# Editing a nanobody against ribosome-associated factor Y

A proline sits in a loop of ribosome-associated factor Y from Phyllobacteriaceae, offering its rigid, nonpolar ring to anything that approaches. Beside the loop run a strand and a helix, and together they form the site for a 121-residue nanobody.

The target sequence is: MSKLTIAYRNLDSSPAIEEQVAERFADLEKLGAHIESCDAVIEASDRRQVSGREFTVRLKIGVPGPDIEVERRIGRSEPAPDVNQAIREAFDVARRAILERKPR

The starting nanobody is: QVQLVESGGGLVQAGDSLRLSCAASGLHQEHYNWGWFRQAPGREREFVASILREKQQRYGTDSVKGRFAISRDNAKNTMYLQMNSLKPEDTAVYYCAAMPYTYHELMQVYWGQGTQVTVSS

Backbone model:
């Protein structure tokens, strides 16, 4: 059984974020890569203006061999940045990284 | 452009030793974990050994840990896998890999073409 942990920095937790991250992690687990764990850190910038905030998602995924560590930052050039986009894109990178470890 | 070239594979008898080499070009070593994987016929590719950030070493299974040793020569930009007390179960294609410390959008794993190791009983 793999473990998922989610930490938040400068941003409140929410059931919607928890659900999205859990769903995307479950999709990674289906890849058959012997995933042991995933530590997700979701961070917003210190700025108080919602429309100007940057979001960073960091994933550390335990697999056989070196951990897969992903970092994705969204905000500077996006017309309406949101944390859900940052989560989606971080997991897209993680999926590609896992598949590179397990070529078929 | 990163390129990895393995060498040193071959056919040996059980109990023999063999040293694999992986020569790298275009690799910025401070950005990559460097290691070995192997794939036997009909099996999944499996982790063998790597040199991690801060020069830590990691090995895949207990049977490998006591028999195999990973090292590198920074002057030659070459990584080695010393394989001792070889067993028929070590028969596989061995692949060298450079794996990013952190995946940003443009980072990827680089693989060599593989070198065959065959251990007869």
């Amino acid at each position: 059984m793999s473990k998922l942990t989610i930490a938040y920095r400068n941003l409140d937790s929410s059931p919607a974020i928890e659900e999205q991250v859990a769903e995307r992690f479950a999709d990674l687990e289906k890849l058959g890569a012997h995933i042991e764990s995933c530590d997700a850190v979701i961070e917003a910038s210190d700025r108080r203006q919602v429309s100007g905030r940057e979001f960073t998602v960091r994933l550390k995924i335990g697999v056989p061999g070196p951990d897969i560590e992903v970092e994705r930052r969204i905000g500077r050039s996006e017309p309406a940045p949101d944390v859900n986009q940052a989560i989606r894109e971080a997991f897209d990178v993680a999926r590609r990284a896992i598949l590179e470890r397990k070529p078929r | 452009q990163v390129q990895l070239v393995e060498s040193g594979g071959g056919l040996v008898q059980a109990g023999d030793s063999l040293r694999l080499s992986c020569a790298a070009s275009g690799l910025h070593q401070e950005h990559y974990n460097w290691g070995w994987f192997r794939q036997a016929p009909g099996r999944e590719r499996e982790f063998v050994a790597s040199i991690l950030r801060e020069k830590q070493q990691r090995y895949g299974t207990d049977s490998v840990k006591g028999r195999f040793a990973i090292s590198r020569d920074n002057a030659k930009n070459t990584m080695y896998l010393q394989m001792n007390s070889l067993k028929p179960e070590d028969t596989a294609v061995y692949y060298c890999a450079a794996m990013p410390y952190t995946y940003h959008e443009l980072m990827q794993v680089y693989w060599g073409q593989g070198t065959q190791v065959t251990v007869s009983s």

Every structure and binding effect here is computed rather than measured, so read each as a prediction. Residues are numbered sequentially along each chain, not by an antibody scheme.

That proline is the target's P66, and the nanobody's N33, F47, S50, L52 and M99 start out gathered around it. The nanobody's third binding loop, CDR3, lies along the target's strand at I68 to R72 and reaches its helix at A97 and E100. Each trial edits the working design, the best so far, and is compared with it.

## Trial 1: R58I and V109S

What do R58I and V109S mean for binding? They are predicted to enhance it.

In CDR2, isoleucine gives up arginine's hydrogen bond to the target's G65 backbone but rests against both G65 and P66, a plausible home for a nonpolar side chain. In CDR3, valine's packing and backbone hydrogen bond with target E100 give way to a hydrogen bond from serine. The nanobody's F37 also gains contact with target R101. Either edit could be responsible, and both enter the working design.

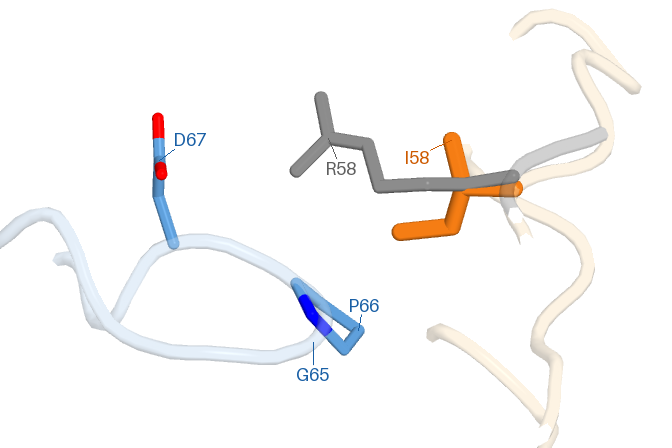
R58I beside target G65, P66 and D67, with the old side chain gray, the new one orange and target residues blue. The close-ups each come from a single predicted structure, whose polar contacts are dashed; some don't hold up in repeat predictions, and the text doesn't count them.

## Trial 2: Y101L and Y103R

Would the nanobody lose grip with Y101L and Y103R? Yes, its modelled grip loosens.

Its position 101 only grazes target E69 either way. At 103, tyrosine lies against the target's I68, V70, V93 and A97, while its backbone pairs with E69 and E71. Arginine keeps the pairing and adds a salt bridge to target E100, but loses I68. The charge pair may be poor compensation for an aromatic ring on this nonpolar patch. Neither edit is kept.

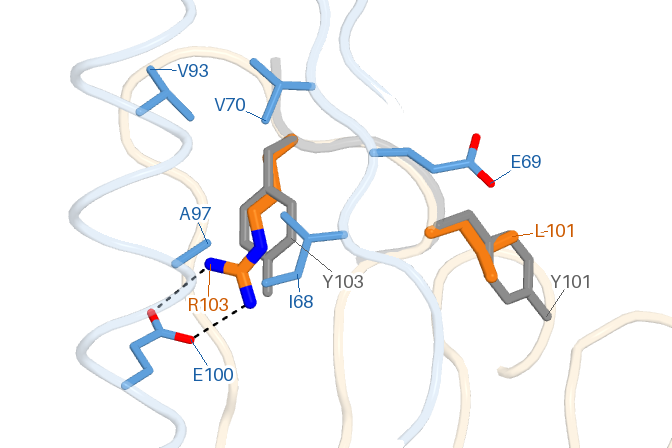
Y103R and Y101L with target I68, E69, V70, V93, A97 and E100.

## Trial 3: M99S and P100Q

Do M99S and P100Q compromise recognition of the target? Yes, predicted recognition suffers badly.

The nanobody's M99 leans on target P66, while its P100 has no lasting contact. The variant cannot be placed reliably, so any explanation is inference: serine may be too short to reach the ring, and losing proline may relax CDR3. The working design stays.

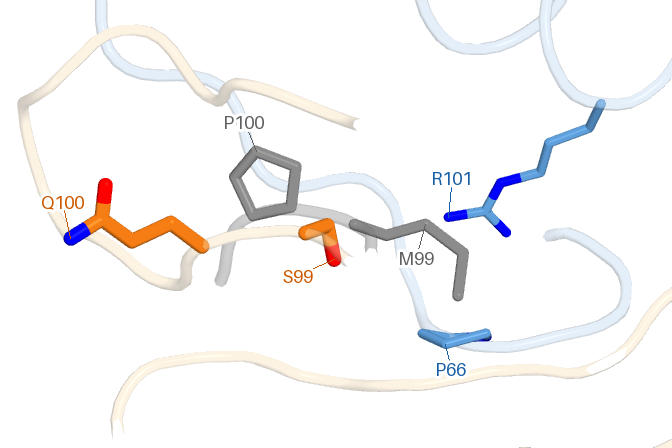
M99S and P100Q laid onto the earlier design's pose, near target P66 and R101.

## Trial 4: T102S and Y103I

How do T102S and Y103I change affinity? They are predicted to lower it sharply.

Isoleucine preserves the backbone pairing and touches target V70 and V93, but no longer I68 or A97. The nanobody's residue 102 remains marginal. Being hydrophobic may not be enough at 103 without tyrosine's reach, though the edits are not separated. Both are dropped.

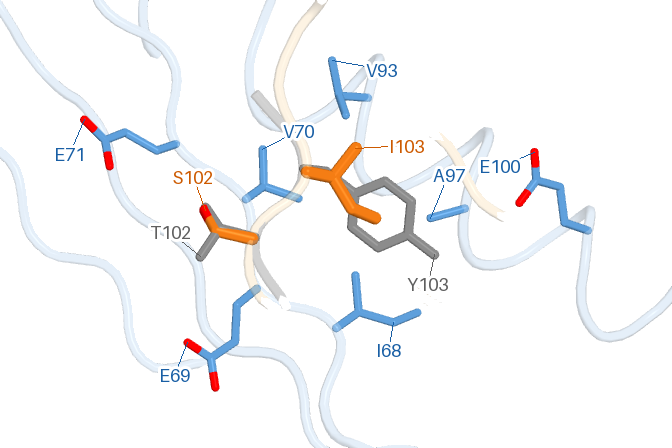
Y103I and T102S with target I68 to E71, V93 and A97.

## Trial 5: N33M, S50N, T102N and Y103L

What is the binding consequence of N33M, S50N, T102N and Y103L? Computed binding is greatly reduced.

The nanobody's N33 in CDR1 and S50 in CDR2 both touch target P66, so this set alters the proline's surroundings along with the CDR3 stretch facing the strand. No dependable pose emerges to show which change matters, and none is kept.

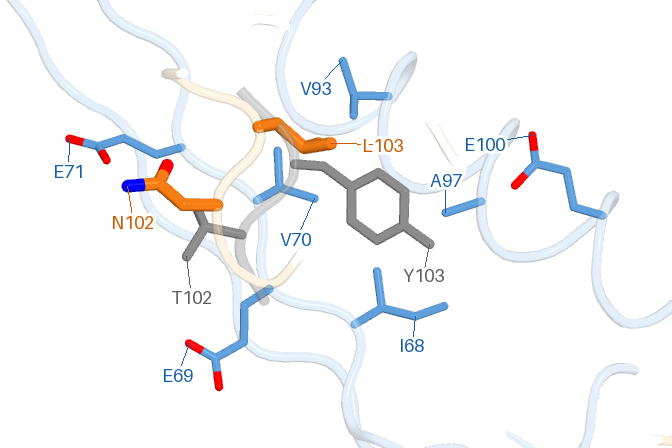
Y103L and T102N laid onto the earlier pose, with target I68 to E71, V93 and A97.

## Trial 6: Y101R, Y103D, H104W and S109R

Would Y101R, Y103D, H104W and S109R cost the nanobody its grip? Yes, the grip is expected to loosen greatly.

The new contacts are too uncertain to read. Aspartate would bring a negative charge to the nonpolar patch, and arginine would replace the small serine bonded to target E100. Either could plausibly hurt, and the working design is unchanged.

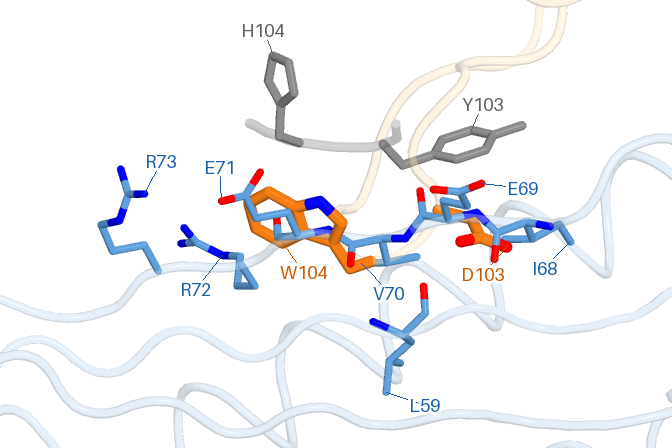
Y103D and H104W laid onto the earlier pose, with target L59 and I68 to R73.

## Trial 7: S50G, L52M, Y101G and E105L

Do S50G, L52M, Y101G and E105L compromise recognition? No, predicted recognition improves.

The nanobody's E105 formed a salt bridge with target R72 at the start, but has no stable contact in the working design. Leucine settles against R72, whose long side chain offers nonpolar surface as well as charge. Methionine at 52 maintains contact with target P66, glycine at 50 gives it up, and position 101 stays peripheral.

Elsewhere, the nanobody's H104 gains a hydrogen bond to the target's E71 backbone, and its S109 a backbone bond to target E100. Some contacts go, including a salt bridge from nanobody E44 to target K102. No single edit can claim the gain, and all four join the working design.

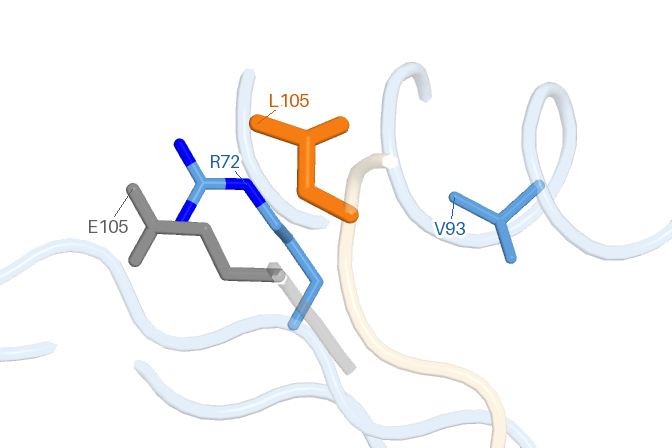
E105L with target R72 and V93.

## Trial 8: M107R and S109Y

How do M107R and S109Y affect affinity? Predicted affinity falls steeply.

Both positions face the target's helix, where nanobody M107 makes a backbone hydrogen bond to R96 and nanobody S109 bonds to E100. The variant has no trustworthy pose. Tyrosine may be too bulky for serine's place, or arginine unwelcome near target R96. Neither stays.

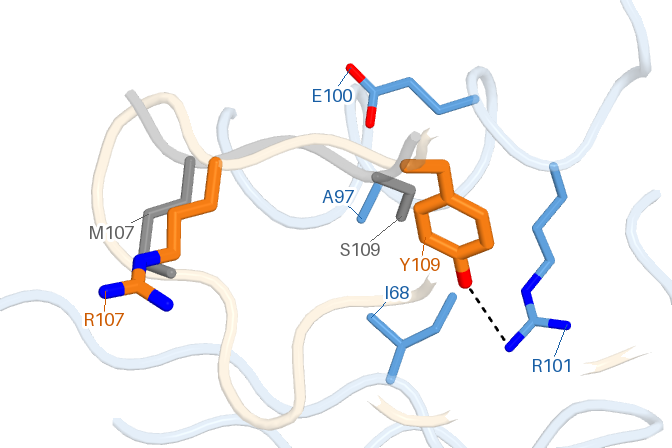
S109Y and M107R with target I68, A97, E100 and R101.

## Trial 9: N33E, I58M, G101Y and L105G

What happens to binding with N33E, I58M, G101Y and L105G? It is predicted to be much weaker.

Glutamate at 33 only brushes target P66, and methionine at 58 holds G65 but lets P66 go. Glycine at 105 has no side chain to lay against target R72, and position 101 remains marginal. A new salt bridge from nanobody R53 to target E69 apparently cannot offset the thinner packing. The set is discarded.

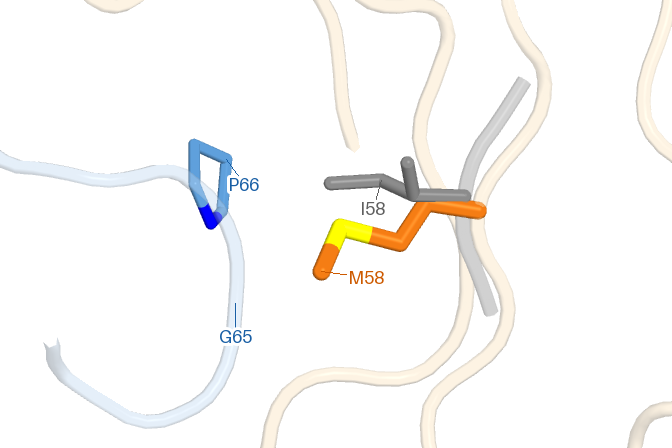
I58M with target G65 and P66.

## Trial 10: G101N, Y103R, L106Y and Q108S

Would the grip slip with G101N, Y103R, L106Y and Q108S? Yes, the computed grip is far looser.

Of these nanobody positions, only 103 has substantial target contact beforehand. Losing its ring is a reasonable suspect, but arginine here accompanied a smaller setback in trial 2, so the other edits or the changed background probably matter too. The pose is unresolved, and nothing carries forward.

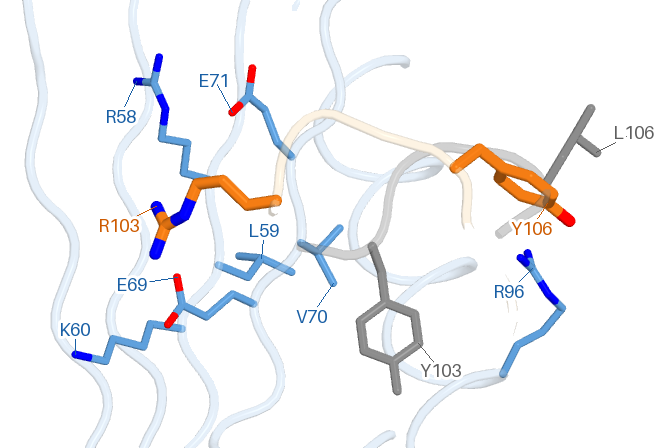
Y103R and L106Y laid onto the earlier pose, with target R58 to K60, E69 to E71 and R96.

## Trial 11: T102R and L105I

Do T102R and L105I impair recognition? Yes, modelled recognition declines.

Arginine forms a salt bridge with target E71, which threonine only skimmed. Isoleucine keeps target R72, adds V93 and makes a backbone hydrogen bond to R96. The nanobody's H104 loses its bond to the target's E71 backbone, but with so much gained, the contacts do not readily explain the result. Both edits are left behind.

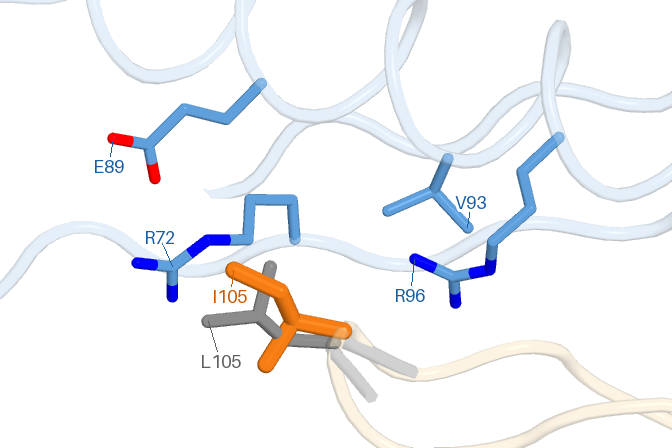
L105I with target R72, E89, V93 and R96.

## Trial 12: I58T, Y103S, L105N and Q108T

What do I58T, Y103S, L105N and Q108T do to affinity? They are expected to lower it greatly.

Side chains that cover the target's P66, its I68 and V70, and its R72 all become more polar. Lost nonpolar packing is a likely cause, although there is no reliable pose to confirm it. The working design stands.

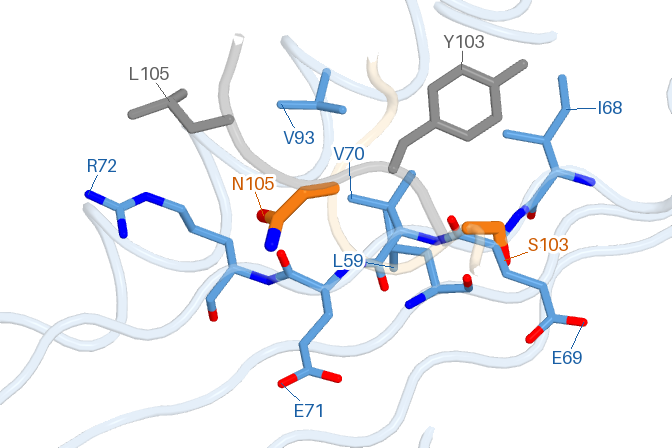
Y103S and L105N laid onto the earlier pose, with target I68 to R72 and V93.

## Trial 13: Y103H and L105Y

How does binding respond to Y103H and L105Y? Predicted binding is strongly reduced.

Histidine retains the backbone pairing and contact with target V70 and A97, and adds a hydrogen bond to the E69 backbone, but misses I68. Tyrosine at 105 still meets target R72, while nanobody H104 loses its hydrogen bond to target E71. A smaller, more polar ring at 103 may cover the patch poorly, or extra bulk at 105 may shift the loop. Neither is adopted.

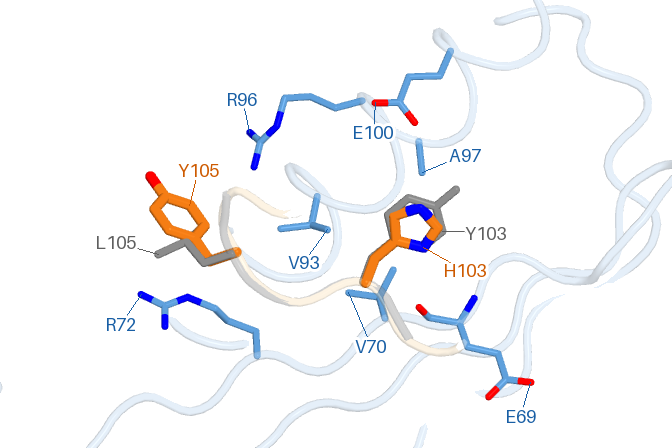
Y103H and L105Y with target E69, V70, R72, V93 and A97.

## Trial 14: I58H, G101H, L105E and Q108K

Would a variant with I58H, G101H, L105E and Q108K lose grip? Yes, its predicted grip loosens.

Histidine at 58 loses isoleucine's hold on target G65 and P66. Glutamate at 105 stays against target R72, adding a salt bridge to it and a backbone bond to R96, while nanobody positions 101 and 108 remain at the fringe. The loss at the proline loop may outweigh those polar gains. These edits are dropped.

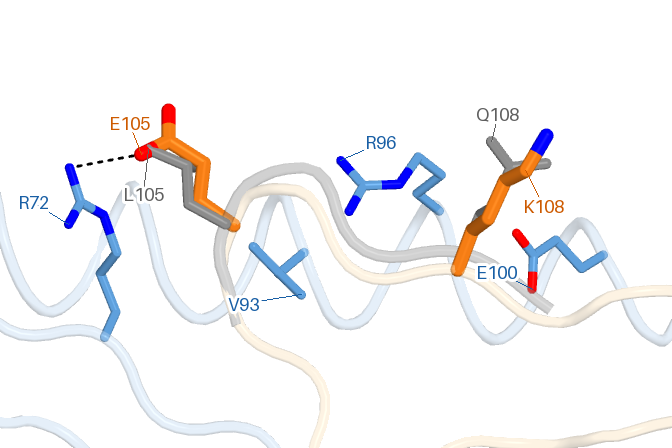
L105E and Q108K with target R72, V93, R96 and E100.

## Trial 15: T102K and Y103K

Is recognition compromised by T102K and Y103K? Yes, severely, according to the prediction.

Adjacent lysines might seem a match for the target's E69 and E71, yet no convincing pose results. The nanobody's Y103 meets those glutamates backbone to backbone while its ring lies on nonpolar residues, which probably suit lysine less well. Neither edit is retained.

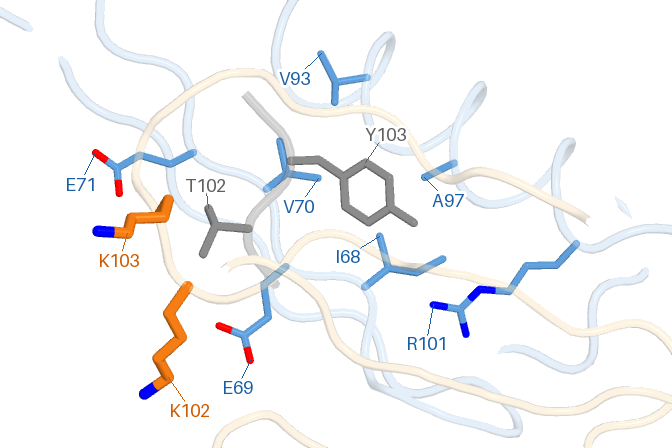
Y103K and T102K laid onto the earlier pose, with target I68 to E71, V93 and A97.

## Trial 16: G101F, Y103V, L105F and S109N

How does affinity shift with G101F, Y103V, L105F and S109N? Computed affinity drops a long way.

Valine keeps the backbone pairing but trades target I68, V70 and A97 for V93. Phenylalanine at 105 loses target R72, and at 101 it hardly reaches the target. Asparagine still hydrogen-bonds to target E100. The added rings seem not to replace the one removed, and the set is rejected.

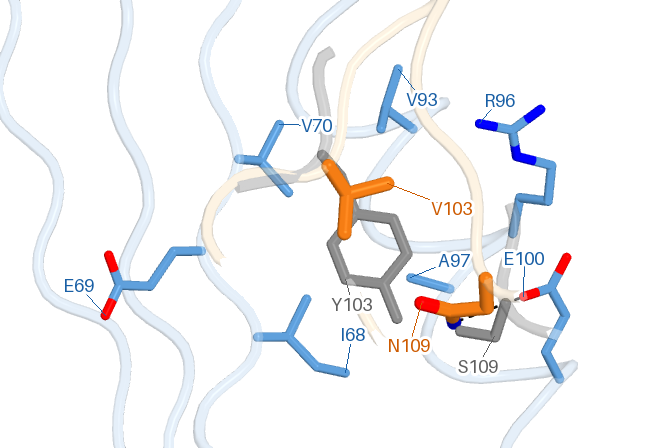
Y103V and S109N with target I68, V70, V93, A97 and E100.

## Trial 17: N33Q, G101L, Y103L and S109R

What follows for binding from N33Q, G101L, Y103L and S109R? Modelled binding is far weaker.

The edits change the nanobody's partners for target P66, the nonpolar patch and E100 all at once. With the variant's placement uncertain, the loss cannot be assigned to any one of them. The working design carries on.

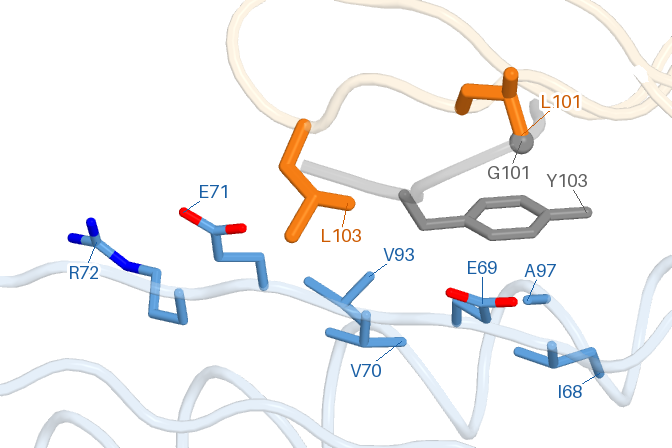
Y103L and G101L laid onto the earlier pose, with target I68 to R72, V93 and A97.

## Trial 18: M52K and Y103S

Would M52K and Y103S weaken the grip? Yes, it is predicted to slacken greatly.

Lysine loses methionine's contact with target P66. Serine gives up the packing on target I68, V70 and A97, and keeps the backbone pairing with E69 but not E71. Uncovering both nonpolar surfaces probably explains the fall. Neither edit is kept.

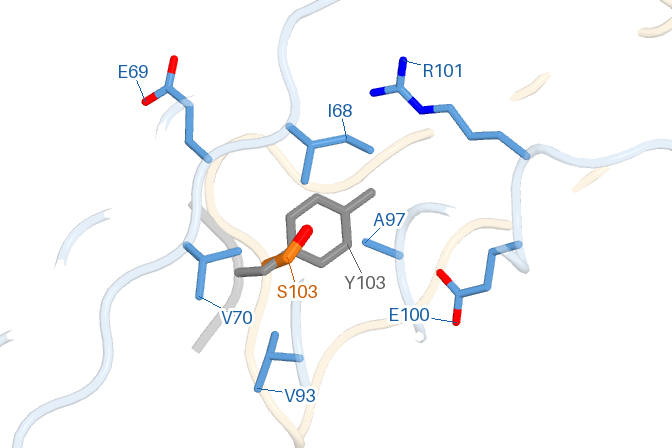
Y103S with target I68, E69, V70, V93 and A97.

## Trial 19: I58L, G101A, Y103T and L106A

Do I58L, G101A, Y103T and L106A harm recognition? Yes, predicted recognition is much poorer.

Leucine keeps target P66 but loses G65. Threonine touches target V93 in place of I68, V70 and A97, and no longer pairs with E71. The two alanines, like the residues they replace, scarcely meet the target, so the changes at nanobody positions 58 and 103 are the likelier causes. None is carried forward.

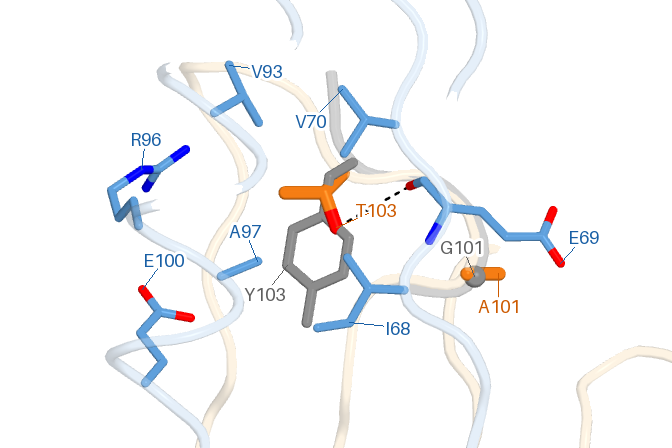
Y103T and G101A with target I68, E69, V70, V93 and A97.

## The design with S50G, L52M, R58I, Y101G, E105L and V109S

The best design overall comes from trial 7 and includes the edits of trial 1. It is predicted to bind far better than the start, and its interface is modelled with confidence.

Its sequence is: QVQLVESGGGLVQAGDSLRLSCAASGLHQEHYNWGWFRQAPGREREFVAGIMREKQQIYGTDSVKGRFAISRDNAKNTMYLQMNSLKPEDTAVYYCAAMPGTYHLLMQSYWGQGTQVTVSS

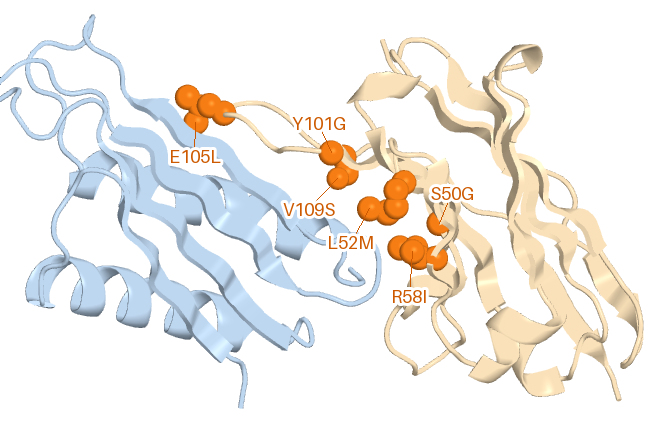
The whole final complex, with the target pale blue, the nanobody pale orange and side chains that differ from the start as orange spheres.

## What this target wants from a binder

The predictions favor tyrosine at nanobody position 103, with its ring across target I68, V70 and A97 and its backbone paired with E69 and E71. Every variant that replaces it fares worse, even when the pairing survives. Each also carries other edits, so the case rests on the repeated pattern.

Around the target's G65 and P66, they favor mostly nonpolar cover from the nanobody's F47, M52, I58 and M99, with N33 alongside. Along CDR3, the favored combination has H104 bonded to the target's E71 backbone, leucine at 105 against target R72, the M107 backbone bonded to target R96, and a small hydrogen-bonding serine at 109 facing target E100. The nanobody's framework aromatics F37 and W111 cover target R101, while its own position 101 can do without a side chain.

The predictions argue against small, aliphatic or charged replacements at nanobody position 103, charged side chains at 33 or 52, and bulk at 109, and they favor leaving its M99 and P100 in place. Several poorer variants gain a salt bridge, so a new charge pair looks like a bad trade for packing on the proline loop or on the patch between strand and helix.